# Fitting an antibody to a loop of a DUF2914 protein

A proline sat at the heart of this site, in a loop with a leucine on one side and a glycine and a phenylalanine on the other. The loop belonged to the target, a DUF2914 domain-containing protein from Gammaproteobacteria, and the binder was an antibody Fv.

Target: MCKTLVRAMVASALMLVFSLPAWAEGTIARAQFSTDVIDREPIDDIGPTVKVEYGEIQKVYFFTDLRDMSGTRVVHRWTLDGDSQAEVAFDIGGDRWRVWSSKRLLPGFDGKWAVEIVQDGEIIETRSFDYVDDY

Starting design: VH: EVQLVQSGAEVKKPGSSVKVSCKASGGTFRGIYISWVRQAPGQGLEWMGVIFPGYGITNYAQKFQGRVTITADESTSTAYMELSSLRSEDTAVYYCARGLRGFKALGYWGQGTLVTVSS VL: NFMLTQPHSVSESPGKTVTISCTRSSGNIGYKGVQWYQQRPGSAPTTVIYENNKRPSGVPDRFSGSIDSSSNSASLTISGLKTEDEADYYCQSSSSFDFVLVFGGGTKLTVL

This is the structural model for those sequences.
């Protein structure tokens, strides 16, 4: 992960130049798929394959534990076989910020599901699982 | 064997509503999708909407949004389609169809219900 | 949403092969499967192809389905054409992210 690219720009400048805003890239301490989030924590870590019994619906959560990303906007962009399905946006308000989103895996929507983690318009990480329905 | 049996033909006046039933047999009702498809005289097939009865999840074609309501009764294994504010253009044969595997492929079709809207 | 376009009619002689096309206006035609339905006059539709190229039990193997990604189209091919194949044929596709089914306009097959 890139941590401090802004420092090189600031170090060479005269004091008369415009100050640049401090940029915190931050880190993703944890990112995982889970069957539930209870008390702001995922209860398990599921994948790489999710199998669902015939006629049932599985809700899958995507949990991220974001560090040092305060003041940025983070999006969970859910895709199925590369096609965007939903975006859930979070305005990050602290130096440790736990956020999660979820999708119901309905029969007939089998395939490669992924969540792209987008910070201020840039994809910084992608996680995926294969949904196999029991047909 | 999977079968879908629909209610009989109906004659309706403009502005009224119609409710067509579709009784499913030969499989679990909870785990299937039921779609409704209509066909006006001399015209093609037109998808109206779908229900997943086990969770009561529905979706409707934009054209029918606000006029169509699809429901299901698990205890009788019956789906219903109600179309309100009927016009002469709603004269059609209305089919229910069961998903073959999930939502996308219709595998089993009801016999159709003719709804005639006339003054 | 997208549209599926089919020729209004096709005709061919008994014993020959006919191909019915289905072109999708946007999005990948084969992504979540293309279905084909046969409808004889006065009858409910029946499924002859599902998931691009699969046949339900009881459908003769002279019915086949295919996808052409370059033209974003699907085809139903009927070989060894019989007079009983005279019917209307509909293609159908679905949205990648909604519970939405879309039918083509239908093709009348005449067997001369």

All structures here were predicted by computer, and each outcome reflected a score of the modelled interface rather than a measurement. Numbering runs sequentially along each chain. Binder residues are marked VH or VL, and unmarked residues are the target's.

At the start, VH Y33 and VH F52 lay against that proline, P107, while VL F99 covered L106 and F109. Around them, VL K32 formed a salt bridge with D81, and VH R101 with D133. Each trial made one swap in the template, meaning the best design so far.

## The light chain beside D83

Trial 1 swapped F to I at position 97 of VL, and the result was superior by the score. The phenylalanine, in CDR-L3, had only grazed S84, Q85 and F109, whereas isoleucine settled against D83 in a target strand. The compact side chain may have fitted this edge more easily. Elsewhere, VH F103 gained contact with F109 and VH R101 lost its salt bridge. This variant became the template.

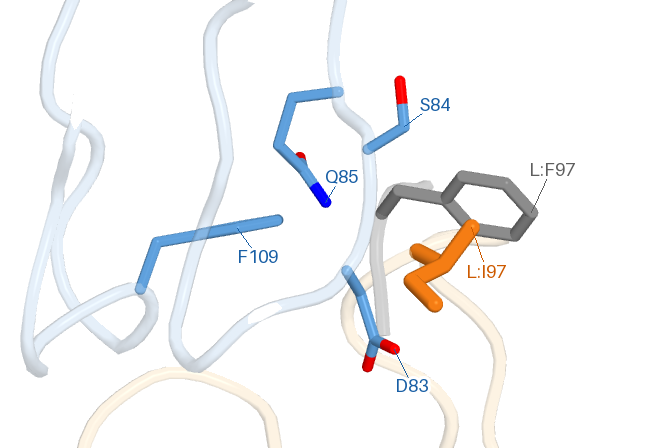
F to I at VL position 97, with the old side chain in gray, the new one in orange and target D83, S84, Q85 and F109 in blue. Each close-up shows one of several predicted models, with close polar atoms joined by dashes; a bond that most other predictions lack is treated as absent in the text.

## CDR-H3 against the proline loop

In trial 2, G to N at position 102 of VH proved superior by the score and was kept. Glycine had hardly reached P107, G108 and Y135, but asparagine packed against P107 and G108, probably filling space beside the loop. VL S96 also gained a hydrogen bond to the G108 backbone, while the backbone of VH G31 lost its bond to Y54.

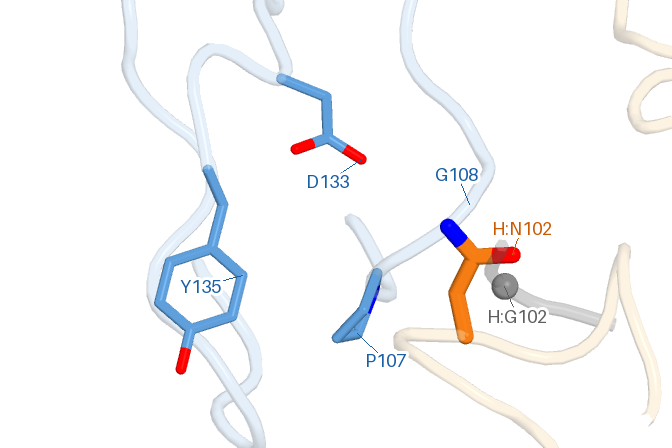
G to N at VH position 102, with target P107, G108, D133 and Y135.

Trial 3, F to T at position 103 of VH, was far inferior by the score. The phenylalanine had lain across G108 and F109, and with threonine the complex could not be modelled reliably. A small polar group presumably could not replace that broad hydrophobic face.

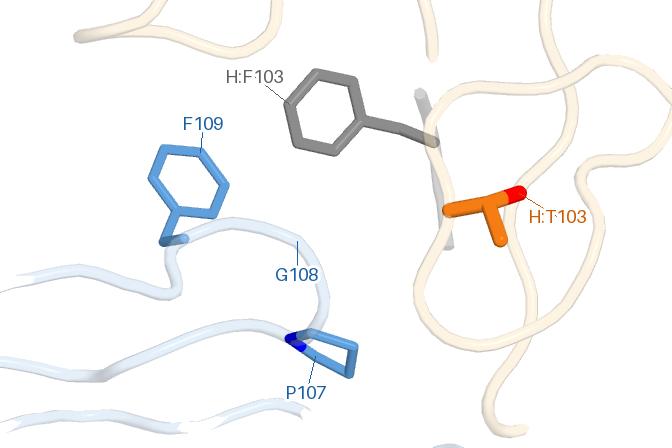
F to T at VH position 103, with target P107, G108 and F109.

Swapping N to L at position 102 of VH made trial 4 much inferior by the score. Asparagine had fitted against P107 and G108, while leucine yielded no dependable pose. They are similar in size, so the polarity or flat shape of the amide may have mattered.

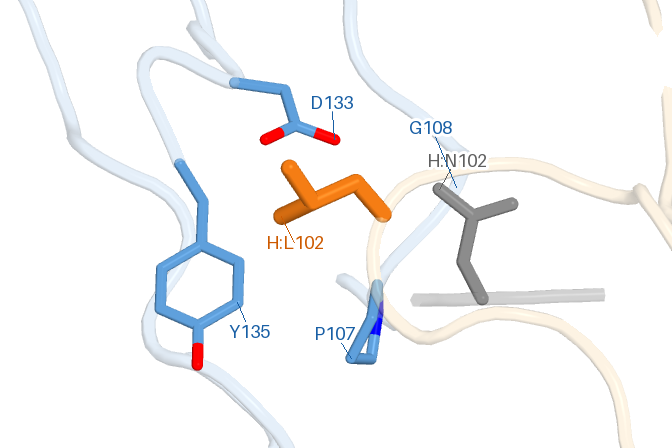
N to L at VH position 102, near target P107, G108, D133 and Y135.

## The heavy chain around P107 and Y54

Trial 5 changed F to W at position 52 of VH and came out inferior by the score, by a wide margin. This CDR-H2 phenylalanine had bridged target loops, touching G55 and I57 on one side and L106 and P107 on the other. The tryptophan variant had no clear placement, perhaps because its larger ring crowded that junction.

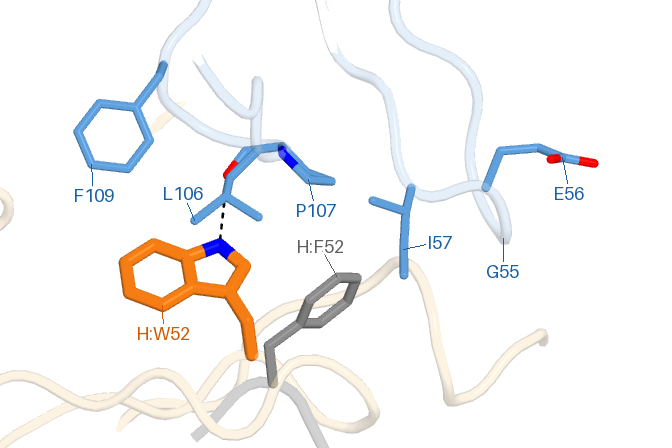
F to W at VH position 52, among target G55, I57, L106 and P107.

With Y to M at position 33 of VH, trial 6 was greatly inferior by the score. The CDR-H1 tyrosine had both rested on P107 and hydrogen-bonded to its backbone. Aromatic rings pair well with proline, and methionine offers neither ring nor hydroxyl, which may be why its predicted pose was uncertain.

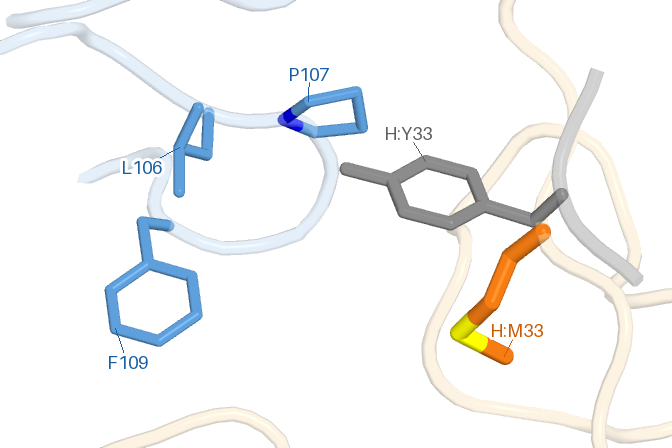
Y to M at VH position 33, beside target L106, P107 and F109.

Trial 7 swapped R to Y at position 98 of VH, giving a design far inferior by the score. Arginine had reached from the base of CDR-H3 to hydrogen-bond with Y54. No trustworthy pose emerged for tyrosine, so the loss of reach or charge remained only a possible cause.

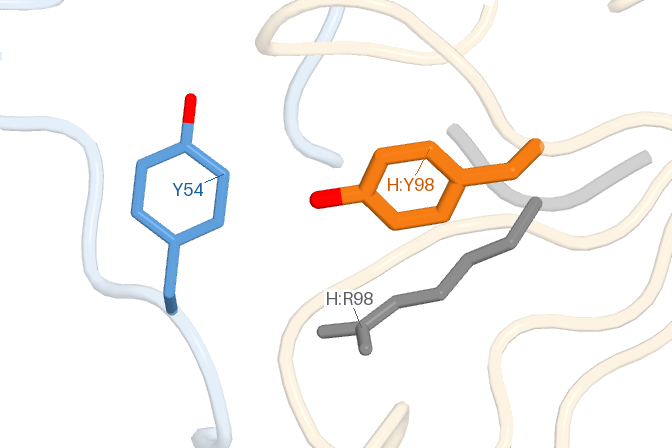
R to Y at VH position 98, with target Y54.

## CDR-H3 over G108

F to V at position 103 of VH left trial 8 heavily inferior by the score. Where phenylalanine had covered G108 and F109, valine gave no convincing complex. Taken with threonine, this suggested that a small branched residue was inadequate here, whether polar or hydrophobic.

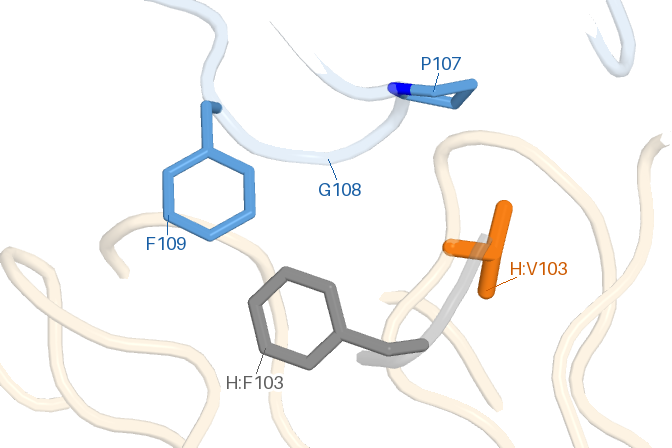
F to V at VH position 103, with target P107, G108 and F109.

In trial 9, N to I at position 102 of VH was far inferior by the score. Like leucine, isoleucine left no reliable pose to compare with asparagine's packing on P107 and G108. The position seemed to welcome modest polar bulk, and to tolerate glycine better than a branched hydrocarbon.

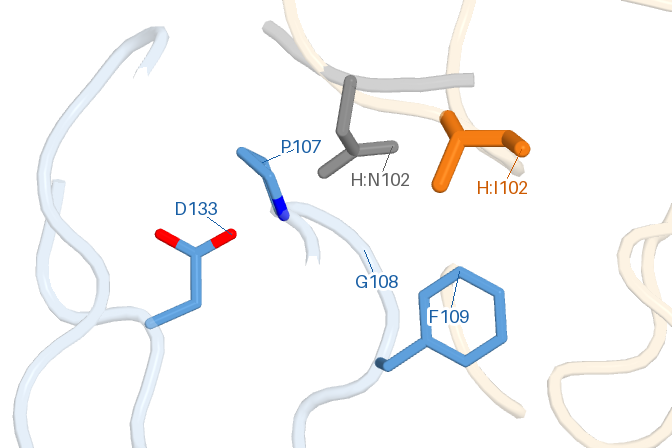
N to I at VH position 102, near target P107, G108, F109 and D133.

## The flanks at D83 and L106

Trial 10 swapped I to F at position 97 of VL, restoring the starting residue, and was inferior by the score. Both side chains touched D83 this time, so that contact did not explain the difference. The effect may have been indirect: neighbouring VL S96 lost its hold on G108 and F109, while VH K104 picked up a hydrogen bond to the G108 backbone.

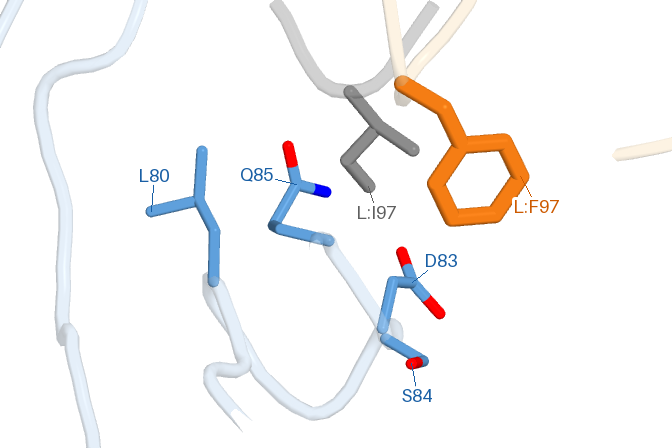
I to F at VL position 97, beside target L80, D83, S84 and Q85.

For trial 11, I to Y at position 57 of VH produced a variant much inferior by the score. The CDR-H2 isoleucine had leaned on the target's R104 and L106, whereas tyrosine met L106 and F109. VL S96 again lost its contacts with G108 and F109, hinting that the longer ring disturbed how the loop sat between the chains.

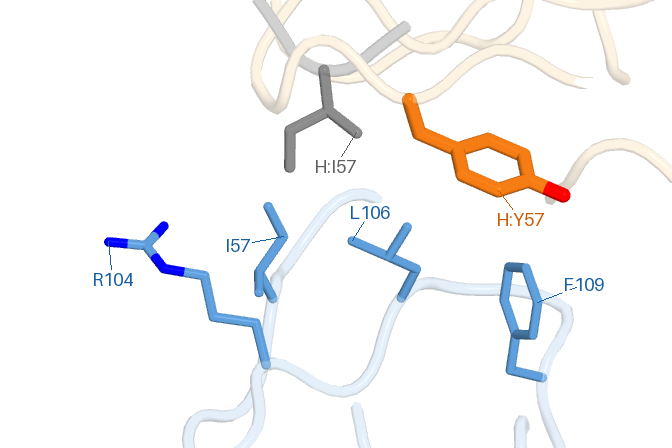
I to Y at VH position 57, with target I57, R104, L106 and F109.

## The heavy chain from Y135 to P107

Trial 12, R to Y at position 101 of VH, ended up far inferior by the score. This CDR-H3 arginine had lain against Y135, and the tyrosine variant could not be placed with confidence. With acidic D133 nearby, a flexible, positive side chain probably suited the spot better than a neutral ring.

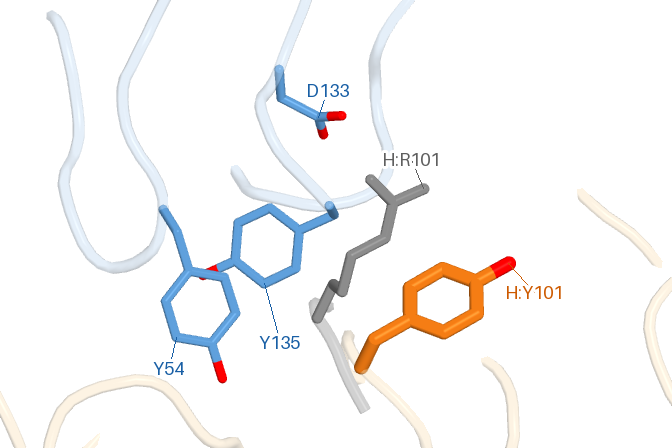
R to Y at VH position 101, with target Y54, D133 and Y135.

Changing Y to I at position 33 of VH in trial 13 was sharply inferior by the score. The packing and hydrogen bond at P107 disappeared, and the pose shifted so that isoleucine met Y135. VH Y55 gained contacts with G55, and VH K104 replaced VL S96 in bonding to the G108 backbone, but VH I57 left L106 and VH N102 left P107. Alongside the methionine result, this suggested that the tyrosine held the antibody in register.

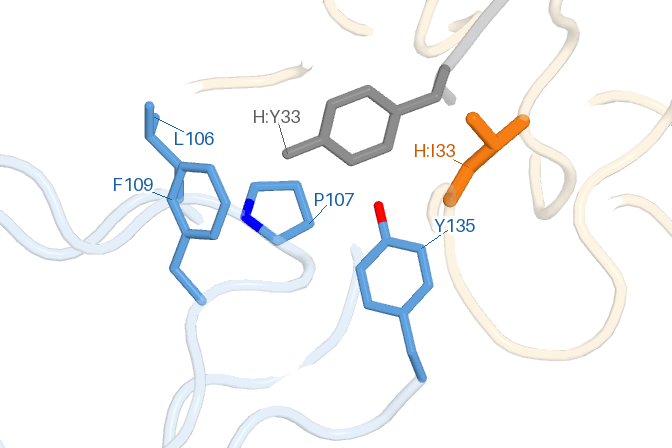
Y to I at VH position 33, with target L106, P107, F109 and Y135.

Trial 14 swapped R to E at position 101 of VH, and the design was greatly inferior by the score. Arginine's contact with Y135 gave way to an unresolved pose. Glutamate may have been repelled by D133, although neutral tyrosine had also fared badly, pointing to the loss of arginine itself.

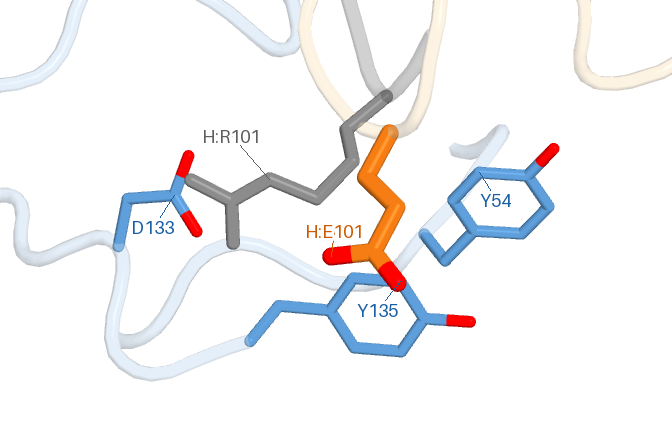
R to E at VH position 101, with target Y54, D133 and Y135.

## Within CDR-H2 and CDR-L3

In trial 15, P to T at position 53 of VH was far superior by the score, and the variant became the template. Neither residue touched the target consistently, so the contacts did not explain the gain. Proline restricts the backbone, and replacing it may have let CDR-H2 position VH F52 and VH Y55 more favorably.

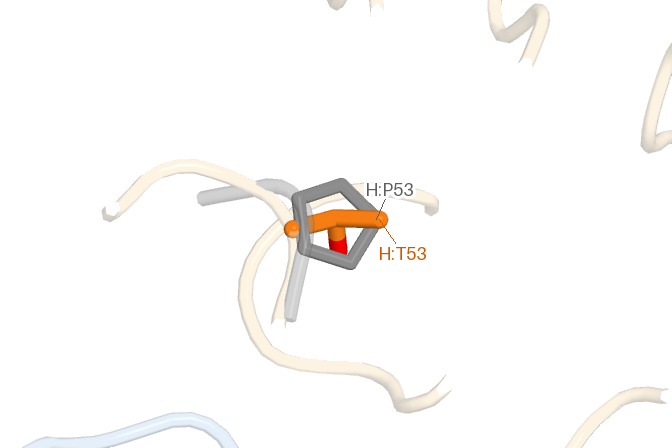
P to T at VH position 53, with no target residue close enough to be drawn.

Trial 16, S to V at position 96 of VL, was about level with the template by the score. Valine kept this CDR-L3 position against F109 but lacked serine's hydrogen bond to the G108 backbone. VL Y31 gained packing on D81, which may have offset the loss. The template retained serine.

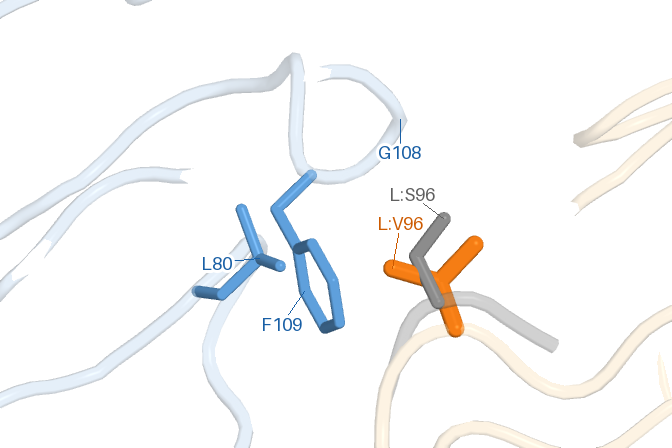
S to V at VL position 96, near target L80, G108 and F109.

## The whole interface

The best design came from trial 15 and was far superior to the start by the score, with a confidently predicted interface. It carried F to I at position 97 of VL, G to N at position 102 of VH and P to T at position 53 of VH.

Final design: VH: EVQLVQSGAEVKKPGSSVKVSCKASGGTFRGIYISWVRQAPGQGLEWMGVIFTGYGITNYAQKFQGRVTITADESTSTAYMELSSLRSEDTAVYYCARGLRNFKALGYWGQGTLVTVSS VL: NFMLTQPHSVSESPGKTVTISCTRSSGNIGYKGVQWYQQRPGSAPTTVIYENNKRPSGVPDRFSGSIDSSSNSASLTISGLKTEDEADYYCQSSSSIDFVLVFGGGTKLTVL

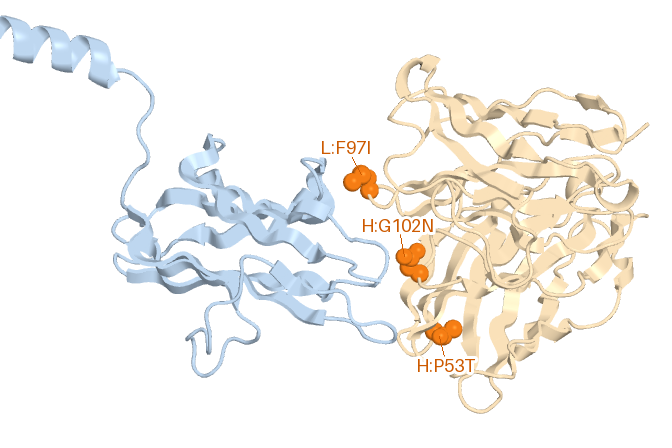
The final complex, with the target in pale blue, the binder in pale orange and side chains that differ from the start as orange spheres.

Above all, the predictions favored a close fit around the target's loop from L106 to F109. That meant tyrosine at VH 33 to pack on P107 and bond to its backbone, phenylalanine at VH 52 and VH 103, and a small polar asparagine at VH 102. On the flanks, isoleucine was preferred to the aromatic residues tried at VH 57 and VL 97. Threonine was strongly preferred to proline at VH 53, while VL 96 accepted serine or valine.

At the acidic rim, the final model paired VH R101 with D133, VH K104 with D110 and VL K32 with D81, though neither lysine was varied. VH R101 also met Y54 and Y135. Arginine was favored over tyrosine at VH 98 too, even though its bond to Y54 was absent from the final model.

For predicted binding, the changes to avoid were removing the rings at VH 33 or VH 103, enlarging VH 52 or VH 57, putting a branched hydrocarbon at VH 102, and giving up either of those CDR-H3 arginines.